# Mutating a minibinder against a BFN domain-containing protein

The target is a BFN domain-containing protein from unclassified Elusimicrobiota.

Target sequence: MILCKIETVSFDETAQMGIVLLVEEHGERAVPIWVGIFETQAIMIKIKETHFPRPLTHDLLKSCMEKLGGKVEYVLINDILDNTFYAQIHIVKDDRKDILDSRPSDAIALAVRVNVPIYVNEKVFEFSGVNKENFLKDQKEKLYLSYLESLEDDDMGKLKH

Starting binder: GPRDLRIVKAILDDLADYQLKHLDPANHDENVRRAARELARRAAEQGIDLERVKQIVREILAQ

Modelled complex:
């Protein structure tokens, strides 16, 4: 399993989903993971260190595990089957290890809250891996197109009387 | 010209890089509009009018 970090979180307008880009800590391979908007917000809130006065769902998950004596050791994006990504939350309680099946979005949202490593299995890289710089370039060009479209819409919105 | 292309491309790259690293998905459309206006404003400060900016962006995307 390969240690990764969150390089960026971007938005896919067509899918109306966030894209979490996981990059090899010491390499150029990445895995883009599409996640729902609510889970994207949960990840971004923690990454940007935004203060919220009430616990979000993933804060509550963290608190529940801790109050029951569980400690997250790491999370693993472990498999891809039929275009579905699978994740595992690795937990230690009383010197015993256990594994929770999870969506990648929830595992990542928890990992950033408890500050533990995010790993990705080699199989996931083999099936879904991309070059980091090529993916970022493609995402930038999608933004260039959106900016152009916005400038063209502003001209129409300013009204051609 | 080559000067205008270089300037617009630098501004585009700067704005897109910022948005990818600090993206707020819930406000994506507003953030795009804000970035597009900032592109036009920064280009105008360099003497590049809006129609020239649009033309240059089209040229960059056609590559």
């Amino acid at each position: 399993m390969i240690l990764c970090k969150i390089e960026t979180v971007s938005f896919d307008e067509t899918a109306q989903m966030g894209i979490v880009l996981l990059v090899e800590e010491h390499g150029e391979r990445a895995v883009p993971i599409w996640v729902g908007i609510f889970e994207t917000q949960a990840i971004m809130i923690k990454i940007k260190e935004t203060h919220f006065p009430r616990p979000l769902t993933h804060d509550l998950l963290k608190s529940c595990m801790e109050k029951l004596g569980g400690k997250v050791e790491y999370v693993l994006i472990n498999d891809i089957l039929d275009n579905t990504f699978y994740a595992q939350i690795h937990i230690v309680k009383d010197d015993r290890k256990d594994i929770l099946d999870s969506r990648p979005s929830d595992a990542i949202a928890l990992a950033v809250r408890v500050n533990v490593p995010i790993y990705v299995n080699e199989k996931v890289f083999e099936f879904s891996g991309v070059n980091k710089e090529n993916f970022l370039k493609d995402q930038k060009e999608k933004l260039y197109l959106s900016y152009l479209e916005s400038l063209e819409d502003d001209d129409m919105g300013k009204l051609k009387h | 010209g080559p000067r205008d292309l270089r300037i617009v491309k630098a501004i585009l790259d700067d704005l897109a890089d910022y948005q990818l690293k600090h993206l707020d998905p819930a406000n994506h459309d507003e953030n795009v509009r804000r970035a597009a206006r900032e592109l036009a404003r920064r280009a105008a400060e360099q003497g590049i009018d809006l129609e020239r900016v649009k033309q240059i962006v089209r040229e960059i995307l056609a590559q």

All structures and binding effects here are predictions from modelled interfaces, not measurements.

## Aspartate 13 to leucine and valine 57 to phenylalanine

In the starting binder, our template, Asp13 forms a salt bridge with target Lys140, and Val57 rests against target Tyr144 and Leu148. Is this variant a stronger binder?

Prediction: No, weaker. Leu13 touches Lys140 without pairing charges, and Phe57 trades Tyr144 for target Tyr147 and Leu151. Either the lost bridge or the bulky ring could be responsible.

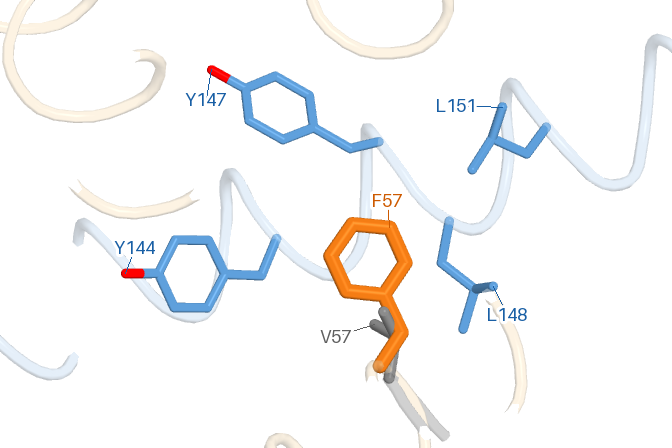
Valine 57 to phenylalanine near target Tyr144, Tyr147, Leu148 and Leu151, with the old side chain gray, the new one orange and target residues blue. Here and below, any dashes link polar atoms that lie close in one sampled model; only those that persist from model to model count as bonds in the text.

## Leucine 12 to asparagine and alanine 40 to isoleucine

On helix 1, Leu12 lies against target Tyr144; on helix 2, Ala40 grazes target Leu151. Does the binder attach better after these mutations?

Prediction: No, it attaches less well. The binder sits differently, with Asn12 hydrogen-bonding to Tyr144 and Ile40 reaching target Leu148 and Met156. Lost hydrophobic packing or added bulk may displace it.

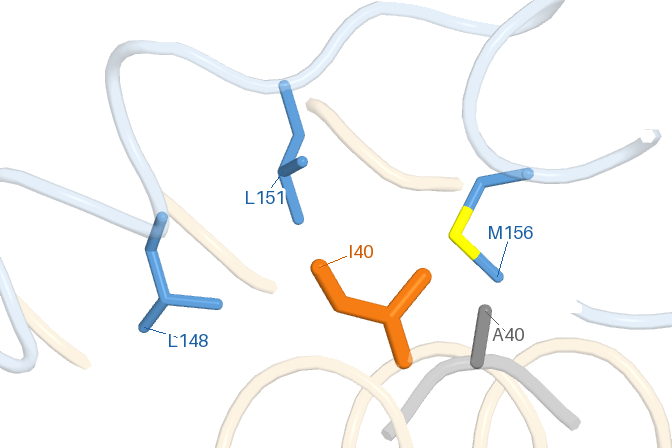
Alanine 40 to isoleucine, with target Leu148, Leu151 and Met156.

## Histidine 28 to methionine and alanine 36 to leucine

On helix 2, His28 touches target Phe11 and hydrogen-bonds to target Glu13, while Ala36 meets target Tyr147 and Leu151. Would these mutations change binding?

Prediction: Yes, it is far weaker. Met28 keeps only Phe11. Leu36 adds target Ser150, but binder residues 15, 16 and 32 each lose a contact. Crowding at 36 and the missing hydrogen bond are both plausible causes.

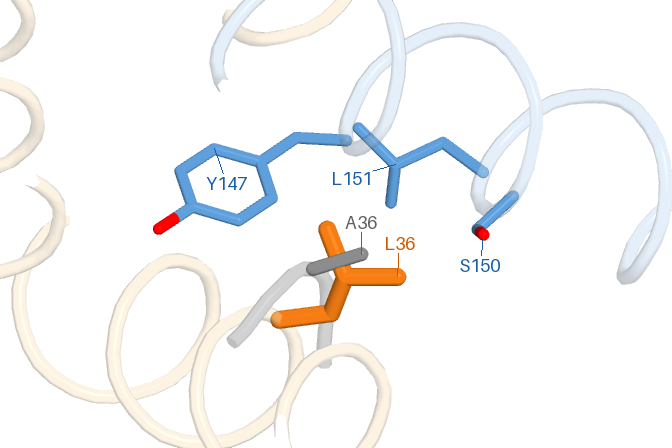
Alanine 36 to leucine, with target Tyr147, Ser150 and Leu151.

## Valine 57 to asparagine

Val57, on helix 3, contacts target Tyr144 and Leu148. Does this variant hold on more tightly?

Prediction: Seemingly not; its grip stays similar. Asn57 keeps Leu148 and hydrogen-bonds to the backbone of Tyr144, perhaps offsetting the loss of a nonpolar side chain. The template keeps valine.

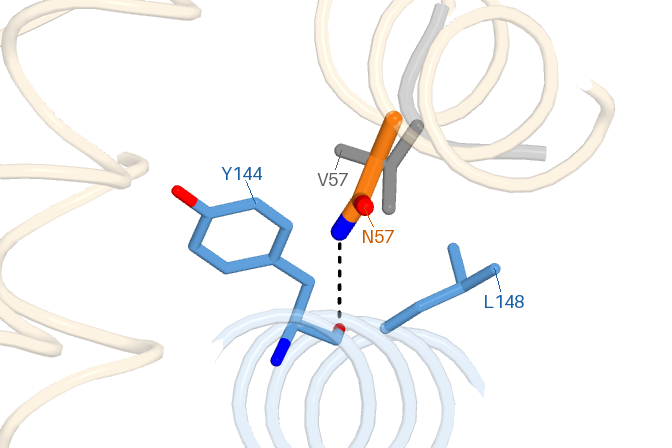
Valine 57 to asparagine, with target Tyr144 and Leu148.

## Leucine 15 to glutamate

Leu15, on helix 1, leans on target Tyr147. Is the glutamate variant a stronger binder?

Prediction: No, equivalent. Glu15 still touches the tyrosine and hydrogen-bonds to it through its own backbone, suggesting that leucine is dispensable here.

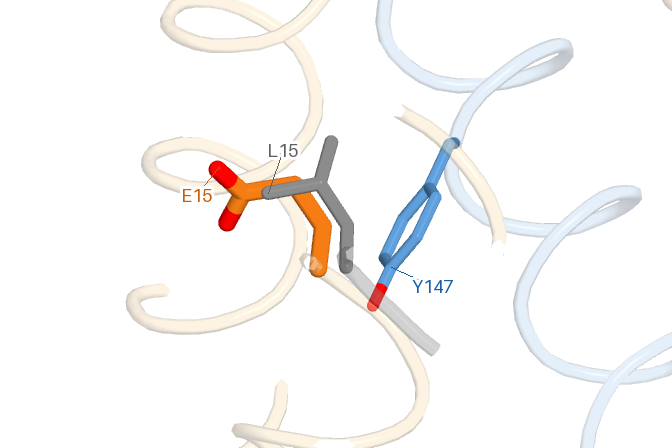
Leucine 15 to glutamate, with target Tyr147.

## Leucine 12 to glutamine and alanine 16 to leucine

Leu12 contacts target Tyr144, and Ala16, a turn further along, nestles among target Lys140, Leu143 and Tyr144. Does the binder attach better with these mutations?

Prediction: No, it attaches far less well. The pose changes, and both new residues touch only Tyr144. Leucine may not fit the space at 16, though both variants with a polar residue at 12 also shift the binder.

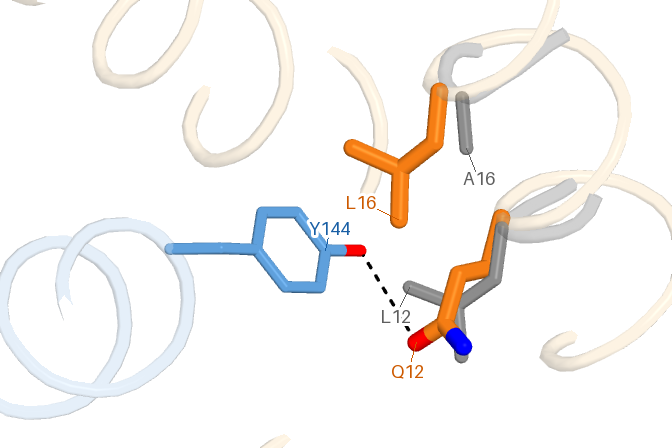
Alanine 16 to leucine and leucine 12 to glutamine near target Tyr144, with the old binder laid onto the new pose.

## Leucine 50 to histidine

Leu50, on helix 3, touches target Leu151. Would histidine leave the binder binding any differently?

Prediction: No, essentially no differently. His50 keeps Leu151 and hydrogen-bonds to target Asp155, possibly gaining little because water competes for such bonds. The starting binder remains the template.

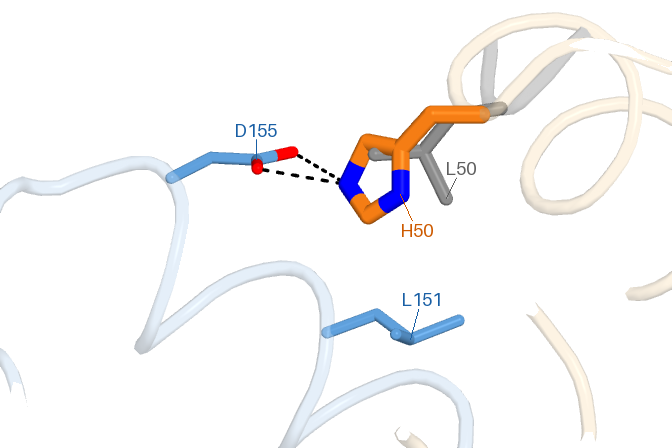
Leucine 50 to histidine, with target Leu151 and Asp155.

## Histidine 28 to tyrosine and glutamine 55 to glutamate

His28 contacts target Phe11 and hydrogen-bonds to target Glu13; Gln55, on helix 3, has no lasting target contact. Does this variant hold on more tightly?

Prediction: Seemingly yes. Tyr28 gives up the hydrogen bond but spans target Phe11, Glu13 and Leu143. Binder Leu20 gains target Thr8 and a backbone-to-backbone hydrogen bond with target Val9. The larger ring may seat the binder better, but Glu55, though still off the interface, could contribute. Both mutations enter the template.

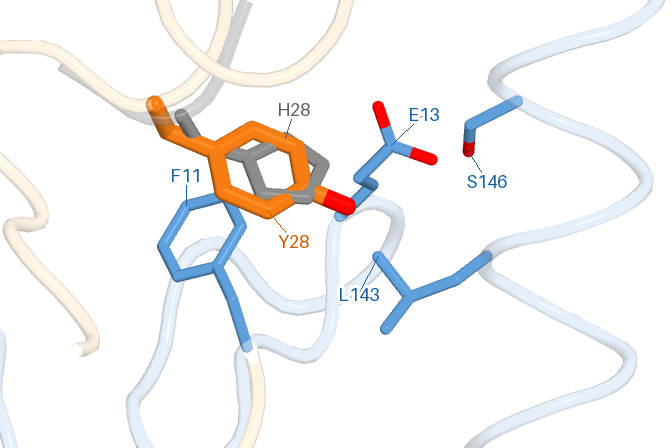
Histidine 28 to tyrosine, with target Phe11, Glu13, Leu143 and Ser146.

## Leucine 20 to alanine

Besides its backbone bond to target Val9, Leu20 of helix 1 touches target Thr8, Ser10, Gln139, Lys140 and Leu143. Is the alanine variant a stronger binder than the new template?

Prediction: No, far weaker. The binder adopts another pose, in which Ala20 has no consistent contact. Leucine probably anchors it by filling the space between a target strand and helix.

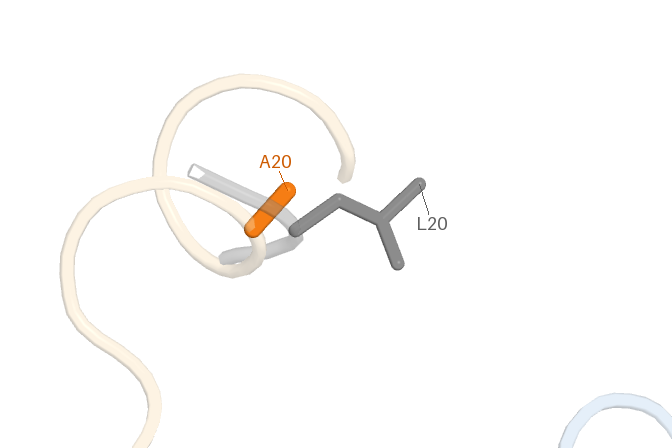
Leucine 20 to alanine, with the old binder laid onto the new pose and no target residue close enough to draw.

## Proline 25 to aspartate and tyrosine 28 to lysine

Pro25, in a loop, sits against target Ile37, Thr40 and Gln41; Tyr28 covers target Phe11, Glu13 and Leu143. Does the binder attach better after these mutations?

Prediction: No, it attaches less well. Asp25 moves to target Ser10 and Phe11, hydrogen-bonding to the latter's backbone. Lys28 only brushes Glu13 and Leu143, and binder Leu20 loses its backbone bond. Losing either ring may unsettle this region.

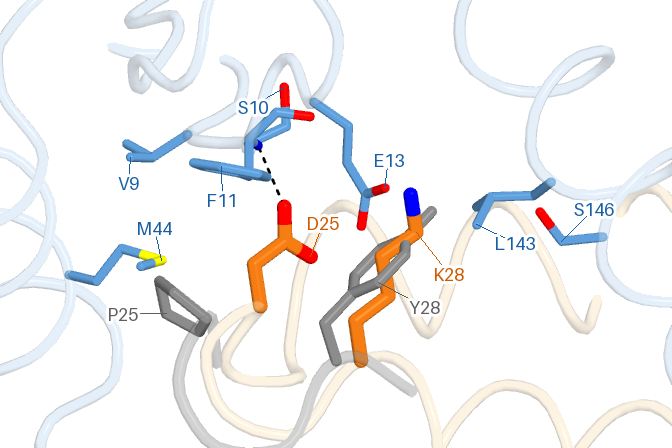
Proline 25 to aspartate and tyrosine 28 to lysine, with target Val9, Ser10, Phe11, Glu13, Met44, Leu143 and Ser146.

## Glutamate 30 to serine

Glu30, on helix 2, makes no persistent target contact. Would serine change binding?

Prediction: No, essentially not. Ser30 also stays clear of the target, which likely explains the indifference.

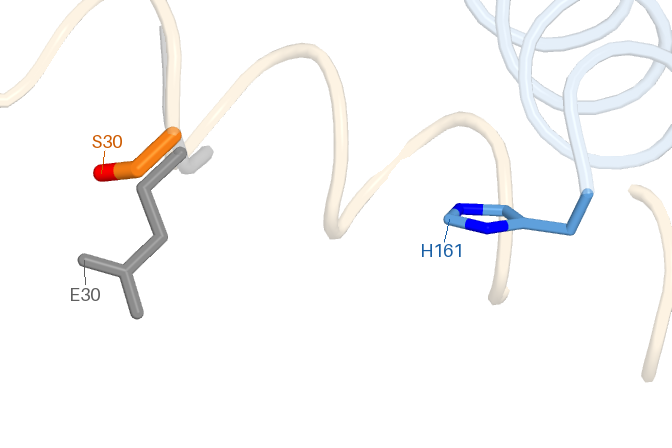
Glutamate 30 to serine, with target His161.

## Valine 32 to lysine

Val32, on helix 2, meets target Ser146 and Tyr147. Does the lysine variant hold on more tightly?

Prediction: Seemingly not; its grip stays similar. Lys32 forms a salt bridge with target Glu13 but leaves Tyr147, and binder Tyr28 loses target Leu143. The gain and losses may cancel.

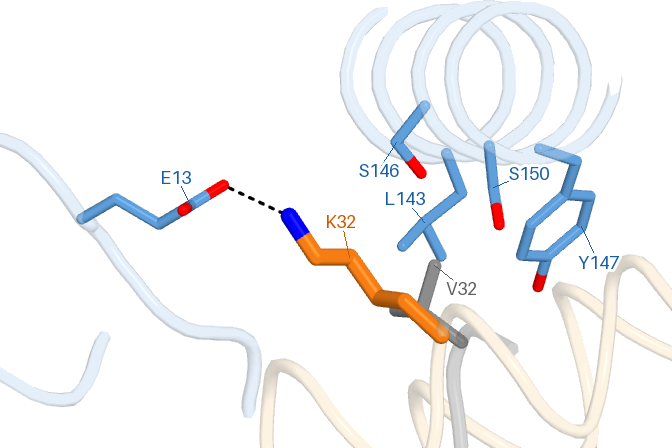
Valine 32 to lysine, with target Glu13, Leu143, Ser146, Tyr147 and Ser150.

## Glutamate 51 to glutamine

Glu51, on helix 3, lies near the similarly charged target Asp155. Is the glutamine variant a stronger binder?

Prediction: No, equivalent. Neutral Gln51 just skims Asp155, so any repulsion was probably mild.

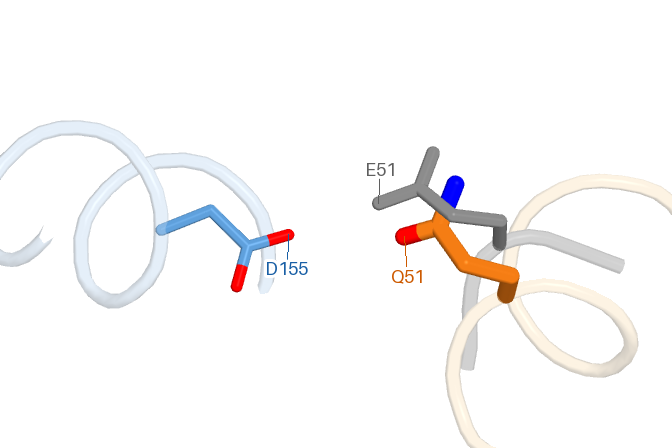
Glutamate 51 to glutamine, with target Asp155.

## Leucine 50 to isoleucine

The template's Leu50 rests on target Leu151. Does the binder attach better with isoleucine?

Prediction: No, about as before. Ile50 hardly reaches Leu151; together with the histidine variant, this suggests a tolerant position.

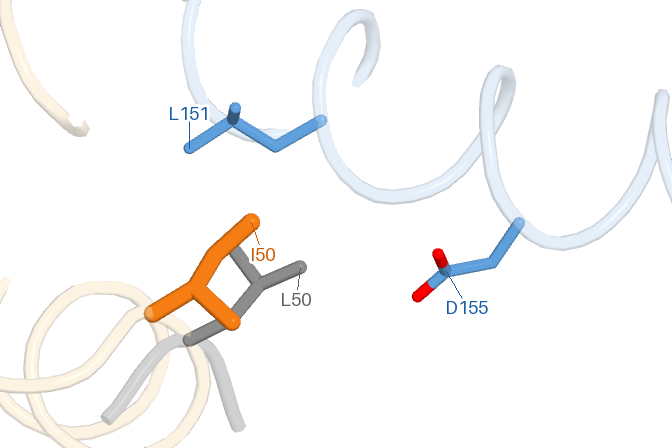
Leucine 50 to isoleucine, with target Leu151 and Asp155.

## Alanine 26 to leucine

Ala26, in the loop after helix 1, only grazes target Gln41. Would leucine leave the binder binding any differently?

Prediction: Yes, more strongly. Leu26 lies against target Ile37 and Gln41, likely burying nonpolar surface that alanine cannot reach, although binder Leu20 loses target Gln139. This variant becomes the template.

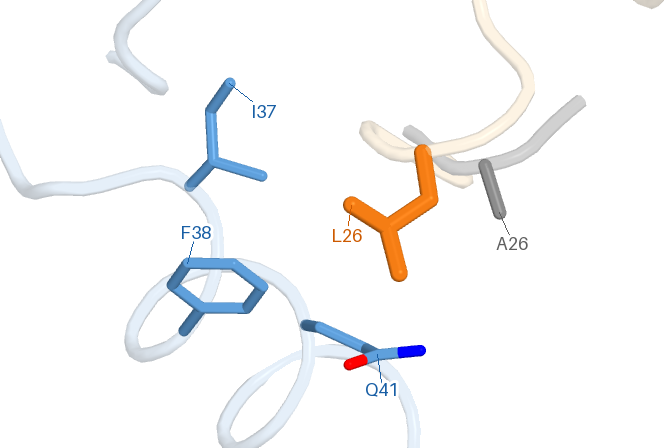
Alanine 26 to leucine, with target Ile37, Phe38 and Gln41.

## Isoleucine 60 to methionine

Ile60, on helix 3, contacts target Tyr144. Does the methionine variant hold on more tightly?

Prediction: Seemingly not; its grip stays similar. Met60 touches the same ring, which apparently accepts either nonpolar partner. The template keeps isoleucine.

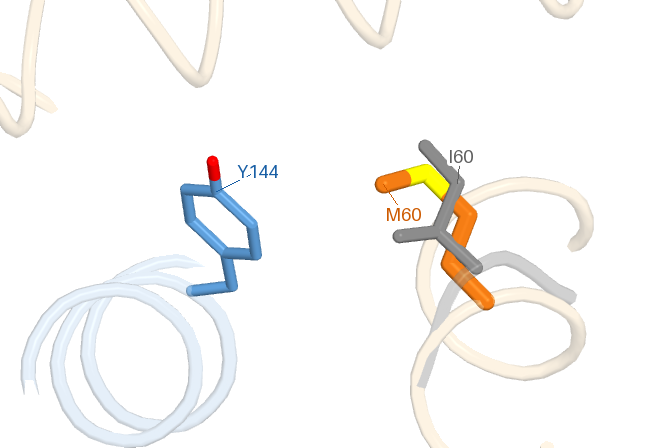
Isoleucine 60 to methionine, with target Tyr144.

## The resulting design

The best design carries alanine 26 to leucine, histidine 28 to tyrosine and glutamine 55 to glutamate. It is predicted to bind far better than the starting binder, with a confidently modelled interface.

Final binder: GPRDLRIVKAILDDLADYQLKHLDPLNYDENVRRAARELARRAAEQGIDLERVKEIVREILAQ

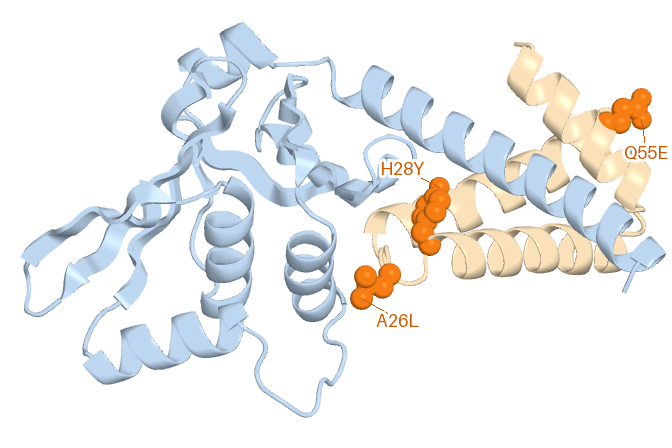
The whole final complex, with the target pale blue, the binder pale orange and side chains that differ from the start as orange spheres.

## What this target wants from a binder

The predictions favor nonpolar packing from the end of binder helix 1 through the following loop. Single mutations support leucine at 20, between the target strand around Val9 and target Leu143, and leucine at 26, against target Ile37 and Gln41. Paired mutations suggest keeping proline at 25 and an aromatic tyrosine at 28, beside target Phe11.

Along the target helix bearing Tyr144, Tyr147, Leu148 and Leu151, the predictions favor retaining leucine at binder position 12, small residues at 16, 36 and 40, and a compact one at 57. Variants that add bulk at these last four positions or polarity at 12 fare worse, though always with a second mutation present.

Binder positions 15, 30, 32, 50, 51 and 60 tolerate the replacements tried, and extra hydrogen bonds or a salt bridge there bring no predicted gain. The clearest thing to avoid is shrinking binder Leu20 to alanine.